The target, a cytidine deaminase from Eubacteriales: MTPEELIAAARKAQNNSYSPYSQFKVGAALLTDGGNIYTGVNVENASFGLTVCAERVAIFNAISNGEKDFSAIAITGDHKGYTYPCGACLQVLAEFSPQIKILLTDENDNYQEYYLKDLLPQLFSLENQEVNI

The starting binder, a 120-residue nanobody: QVQLQESGGGLVQAGGSLRLSCAASGSTSNIFIMGWYRQAPGKQRELVAAIKDDLTARYANSVKGRFTISRDNAANTVYLQMNSLKPEDTAVYYCNVLQQLTRFLMRLYWGQGTQVTVSS

The two are predicted to dock like this:
Amino acid sequence: MTPEELIAAARKAQNNSYSPYSQFKVGAALLTDGGNIYTGVNVENASFGLTVCAERVAIFNAISNGEKDFSAIAITGDHKGYTYPCGACLQVLAEFSPQIKILLTDENDNYQEYYLKDLLPQLFSLENQEVNI
Amino acid sequence: QVQLQESGGGLVQAGGSLRLSCAASGSTSNIFIMGWYRQAPGKQRELVAAIKDDLTARYANSVKGRFTISRDNAANTVYLQMNSLKPEDTAVYYCNVLQQLTRFLMRLYWGQGTQVTVSS
């Protein structure tokens, strides 16, 4: 795993964020098993429910280009402190790579590594749903 | 496609120095980051140093003050000057390159590695 390159990729992409409403730029870099890195940025909408986070932009781009297996994603932000993915982004990542490693970064590119389950311990999945009365 | 050729590895006594080189060839436009990783037997591959196209460098704590990374952007070549070598620096050293292919796609390339052995 290459945290320095992945974080730098996310940080570079972050400059292309469309975030006029929150004024918080977020970048993401998604590493495939084949060595391709797909980047994404948050793309906001005046209707907030239509906003797409950086993580989802990255993975949707990768999937639409035929990628299947992802080993890591780095997430950067332009504010102080660590940038955390929301539950919706975690759920979307889990659909394609439930074992994915997530690199959370601060404003100085220090990072913490997590597996997705560490951030979303009760993952919504039909395979994990228990229906008992 | 980028091809990476490492050189400069070998056997050296503790306290000695080595200089590694890695030349990138092929389609080498827009190389953003060049770096060195190492892997000792039974251990995970770890970052040693990385340098961006603006020449900003980062180092692993274990090598700060002893190793210096540099790059020649015109030659697409990265160097690692390794001074005050210790037996724990013994590993296979791998060059890597991060290339910007499109606005949303980058590609990571790895060299084949060069052995560095530091004897006591």

Numbering is sequential along each chain, not by an antibody scheme, and residues belong to the binder unless marked as the target's.

The site combines the target's N-terminal helix with a neighboring strand. In CDR3, F104, M106 and L108 pair backbone to backbone with target T39, I37 and G35. Along the helix, R58 forms a salt bridge with target E4, I33, Y37, N96 and L98 surround target E5, and F32 rests on target A8 and K12. All structures and binding effects here, however plausible, are computed rather than measured.

Checked in silico, F32->H/K52->R/L108->P looks like a large downgrade from the start. No reliable pose emerges. Originally F32 covers target A8 and K12, K52 grazes target A8, and L108 lies against target T2 and E5. Proline lacks an amide hydrogen and could disrupt pairing with target G35, though its effect is not isolated.

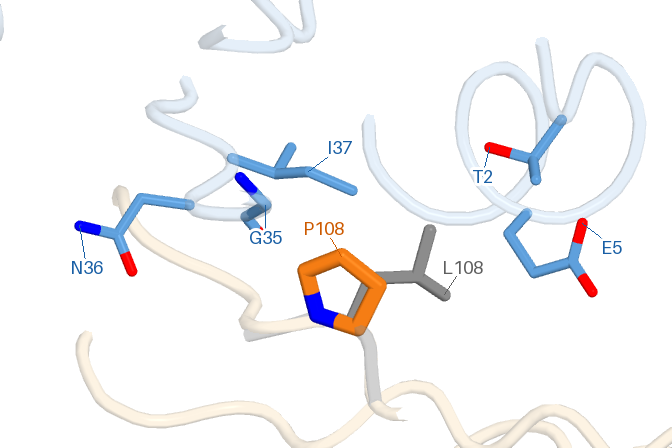
L108->P laid onto the earlier pose near target T2, E5 and G35, with the old side chain gray, the new one orange and target residues blue. Each close-up shows one of several predicted models, with close polar atoms joined by dashes; the text goes by what most predictions agree on, which may be fewer bonds.

Under A50->R/F104->I, predicted affinity moves upward. I104 keeps the pairing with target T39, adds a hydrogen bond to it and packs against target N61, so an aliphatic chain may fit better than a ring. R50 just reaches target E4, where alanine has no steady contact, while R58 stops packing there. This mutant becomes the working design.

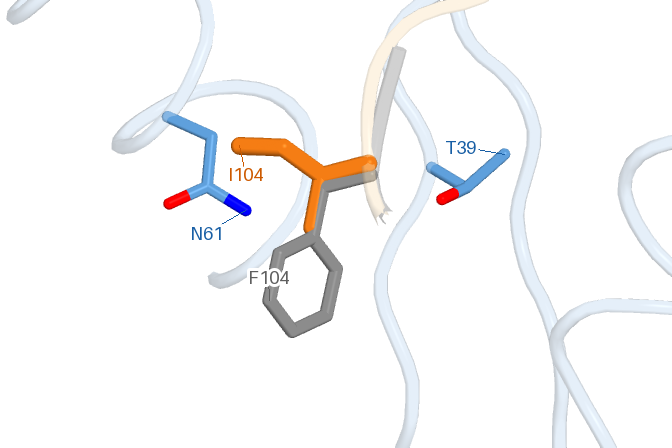
F104->I beside target T39 and N61.

Compared with the working design, the binder carrying F32->Y/N96->R/R107->S shows a predicted loss of affinity. Y32 touches the same residues as phenylalanine. R96 trades a hydrogen bond to target E5 for contact with target T2, which L108 no longer touches. S107 still bonds to target N36 but loses the backbone of target G34. Either rearrangement could be costly.

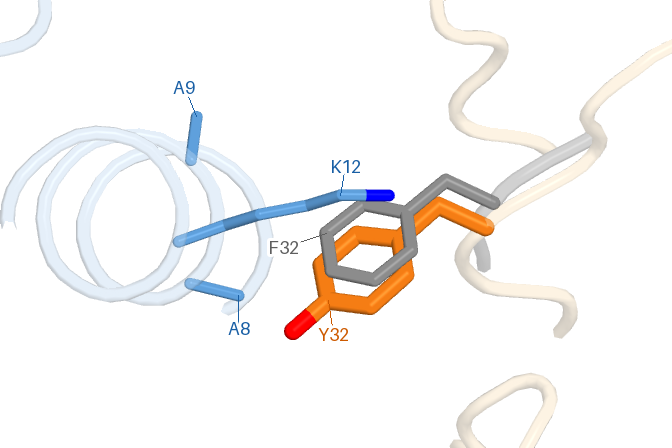
F32->Y beside target A8, A9 and K12.

The prediction for R58->N/R107->Y is strongly affinity-reducing. The mutant cannot be placed with confidence. It removes the arginine that links to target E4 and the backbone of target N108, along with the one bonded to target G34 and N36, suggesting that these long polar reaches matter.

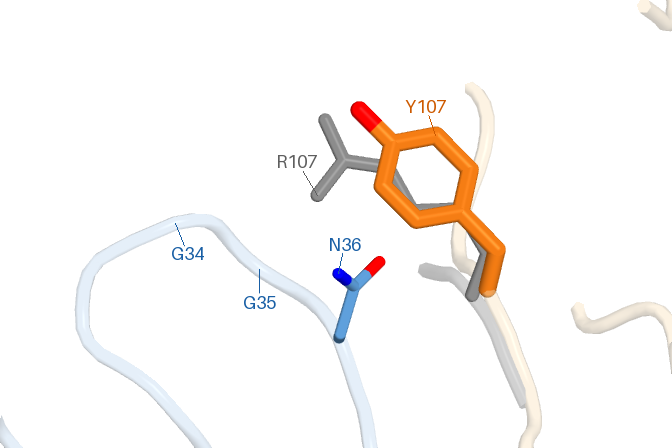
R107->Y beside target G34, G35 and N36.

With R58->E/L98->I/R107->W, the modelled hold on the target loosens sharply. Again the pose is uncertain. Glutamate at 58 would face the like charge of target E4, isoleucine reshapes a side chain lying on target E5, and tryptophan is unlikely to reproduce the hydrogen bonds of R107.

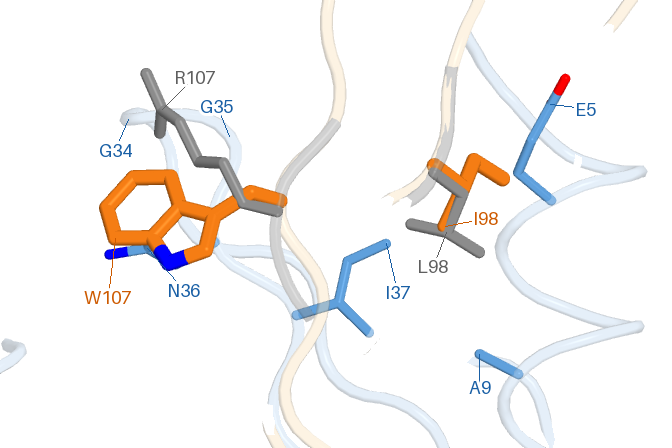
R107->W/L98->I laid onto the earlier pose near target E5, G34 and N36.

In silico, R58->N/Q100->E/I104->F looks like a downgrade. E100 turns a hydrogen bond with target K12 into a salt bridge, but N58 lets go of the target and F104 loses the packing against target N61. The losses apparently outweigh any benefit from the new charge pair.

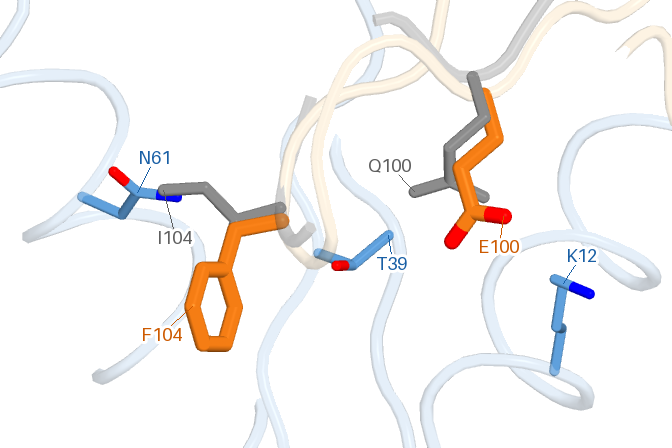
I104->F/Q100->E beside target K12, T39 and N61.

Under N96->I/I104->M/M106->F, computed affinity rises. I96 exchanges a hydrogen bond to target E5 for packing on target T2 and E5, and M104 maintains contact with target N61. Where M106 packs only on target A9, F106 also covers target I37 and T39, plausibly filling the space between helix and strand. All three mutations enter the working design and share the credit.

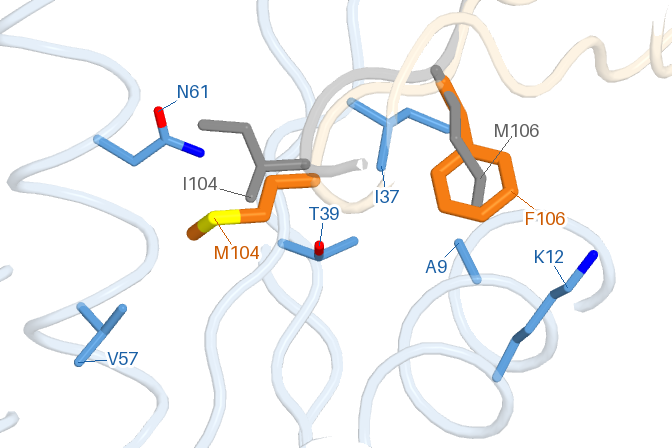
M106->F/I104->M among target A9, I37, T39 and N61.

Relative to the working design, I33->V/R50->A/Q100->E shows essentially no change in predicted affinity. V33 only brushes target E5, which isoleucine packs against. A50 gives up the salt bridge that R50 now makes with target E4, while E100 gains one with target K12. These effects may cancel, and the mutant is not kept.

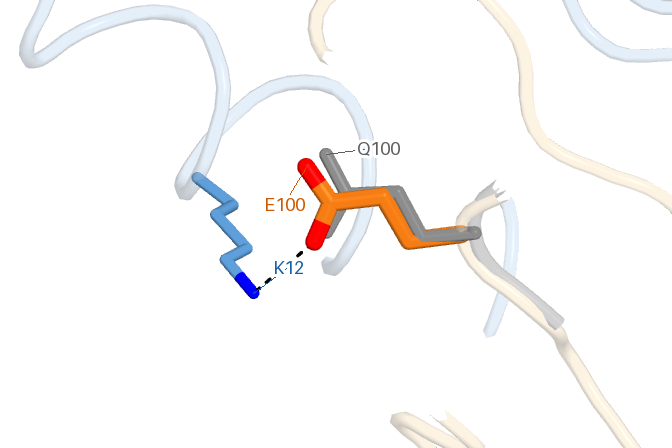
Q100->E beside target K12.

F32->W/R58->N/I96->L/L105->Y is predicted to be affinity-reducing. W32 and L96 retain their predecessors' partners, and Y105 stays on target N36 and Y38 while adding a hydrogen bond to the former. However, N58 loses target E4, and I33 slips off target E5. New polar contacts from Y37 and R50 do not seem to compensate.

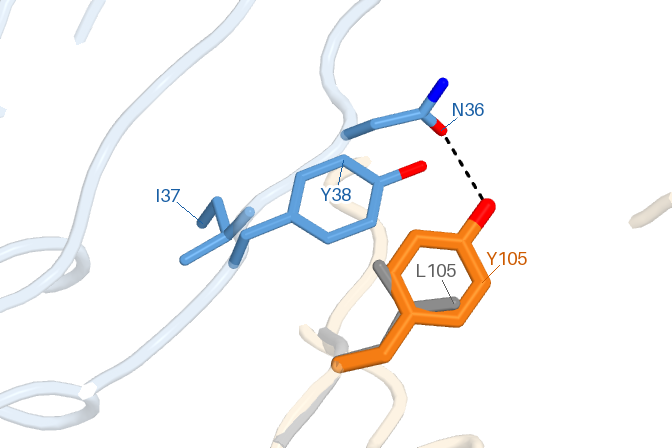
L105->Y beside target N36, I37 and Y38.

With R58->S/I96->N/F106->M, the binder's predicted hold loosens. S58 has no lasting contact with target E4, N96 returns from packing to hydrogen bonding, and M106 touches target A9 and K12 but no longer packs on the strand. Both the lost charge pair and the thinner packing may contribute.

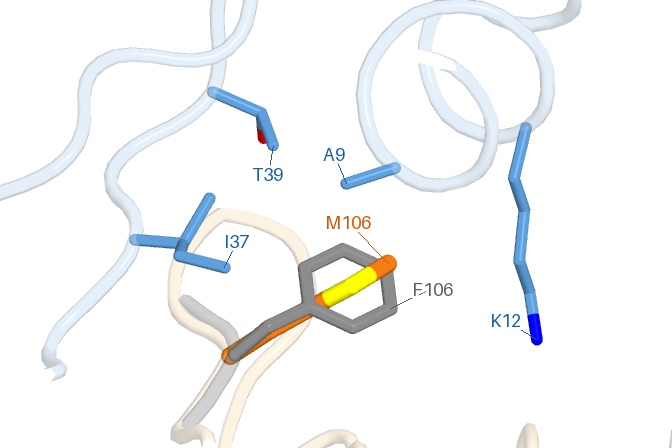
F106->M beside target A9, K12, I37 and T39.

Checked computationally, I33->T/R50->I/F106->M looks like a major downgrade. Without a dependable pose, we know only what is replaced: I33 on target E5, the R50 salt bridge to target E4, and the ring spanning target A9, I37 and T39.

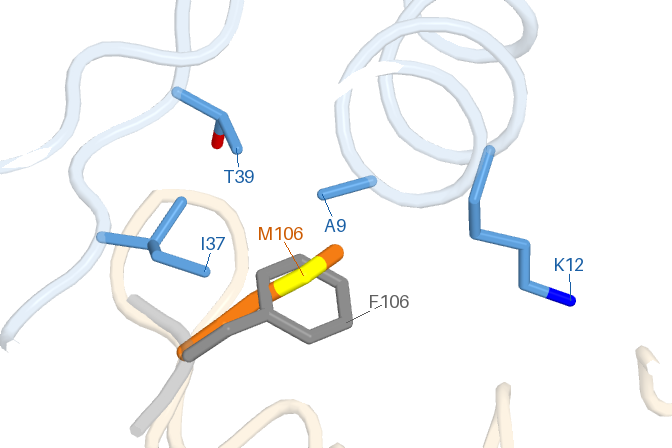
F106->M with target A9, K12, I37 and T39 around it.

Under S29->F/I33->V/Q100->E/R103->P, expected affinity moves upward. E100 forms its salt bridge with target K12. The backbone of P103 hydrogen bonds to target T39, which R103 only grazes, and proline may also steady the loop. V33 eases off target E5, and position 29 makes no steady contact before or after. I33->V and Q100->E also appear in the earlier neutral mutant, so the difference may lie in retaining R50 or adding P103 or F29. All four mutations join the working design.

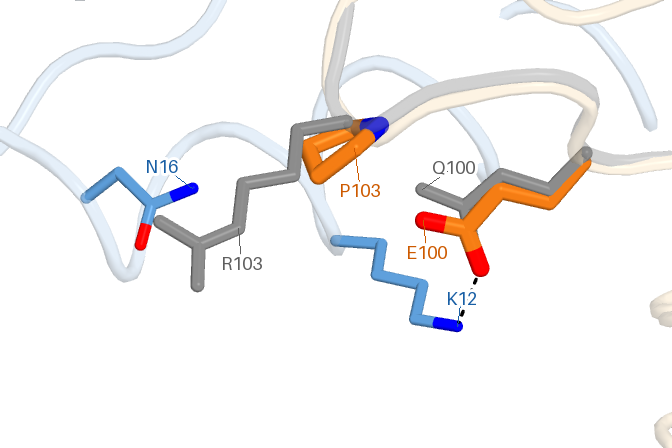
R103->P/Q100->E beside target K12 and N16.

Against this working design, the binder carrying F32->W/R50->K/F106->Q shows a large predicted loss of affinity. W32 keeps the same partners, but K50 pairs with target E5 instead of E4, and R58 also loses its salt bridge. Q106 preserves the backbone pairing yet stops packing on target I37 and T39. Notice that conserving a charge need not conserve its partner.

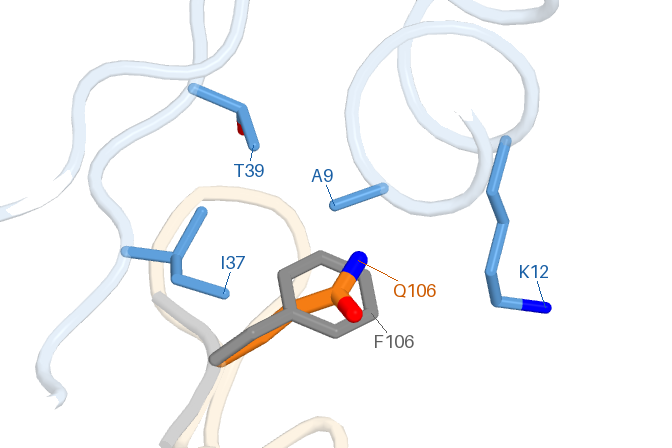
F106->Q beside target A9, K12, I37 and T39.

The computed verdict on M104->F/F106->L is strongly affinity-reducing. The backbone hydrogen bonds of both positions survive, but F104 loses the packing on target N61, and L106 packs on target A9 alone. Strand pairing and hydrophobicity thus seem insufficient without suitable side-chain shapes.

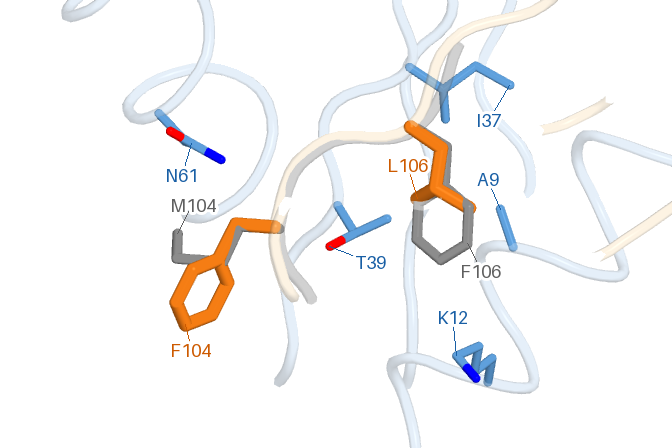
F106->L/M104->F among target A9, I37, T39 and N61.

With E100->I/R107->K, the modelled grip weakens. I100 still lies against target K12 but cannot form a salt bridge. K107 replaces the hydrogen bond to target N36 with packing and bonds to the backbone of target G34. The missing charge pair is a plausible cause, although the mutations are not tested separately.

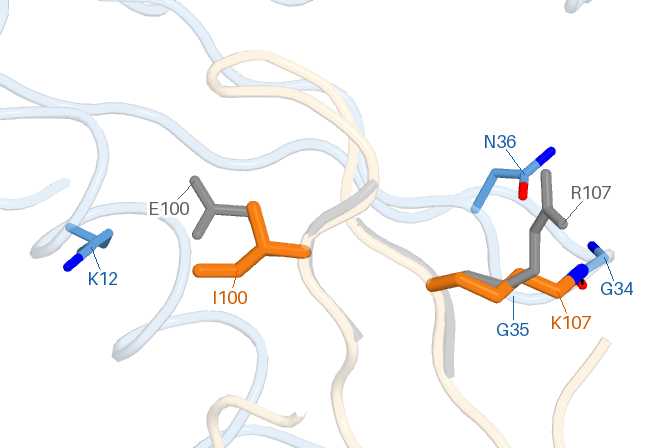
R107->K/E100->I beside target K12, G34 and N36.

Checked in silico, E100->Q/M104->F/L105->Y/F106->M looks like a severe downgrade. No convincing pose is found. The mutant removes the charge facing target K12, alters the leucine on target N36 and Y38, and restores residues at 104 and 106 that pack less extensively in earlier models.

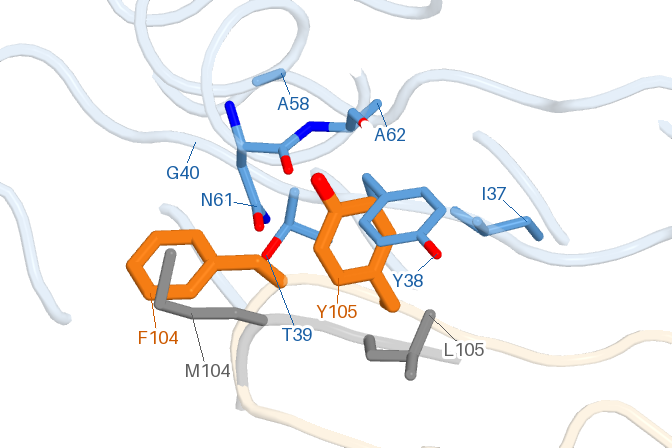
L105->Y/M104->F laid onto the earlier pose near target Y38, T39 and N61.

The best design overall carries S29->F/I33->V/A50->R/N96->I/Q100->E/R103->P/F104->M/M106->F. It is predicted to bind far better than the start, with a confidently modelled interface.

Its sequence: QVQLQESGGGLVQAGGSLRLSCAASGSTFNIFVMGWYRQAPGKQRELVARIKDDLTARYANSVKGRFTISRDNAANTVYLQMNSLKPEDTAVYYCIVLQELTPMLFRLYWGQGTQVTVSS

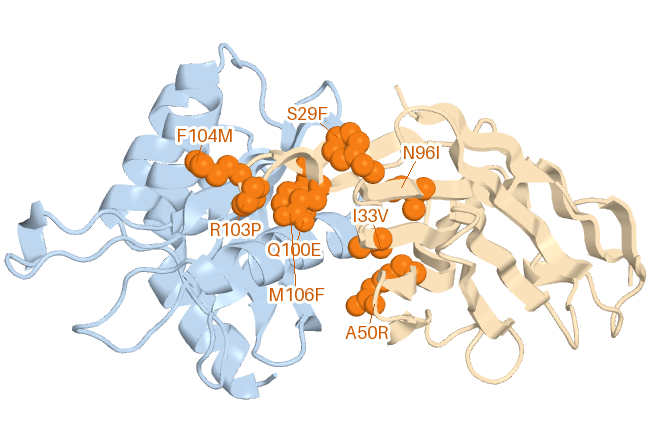
The final complex, with the target pale blue, the binder pale orange and side chains that differ from the start as orange spheres.

For this target, the predictions favor a CDR3 that pairs with the target strand through positions 104, 106 and 108 and packs closely around it. That means methionine or isoleucine at 104 against target N61, phenylalanine at 106 between helix and strand, and leucines at 105 and 108. On the helix side, they favor I96 and L98 beside framework Y37 and W110 around target T2 and E5, with F32 over target A8 and K12. Polar partners complete the interface: R50 and R58 for target E4, E100 for target K12, and R107 for target N36.

The predictions argue against a ring at 104, smaller or polar side chains at 106, proline at 108, and replacing R58 or R107. Because every mutant combines several mutations, each of these preferences remains an inference.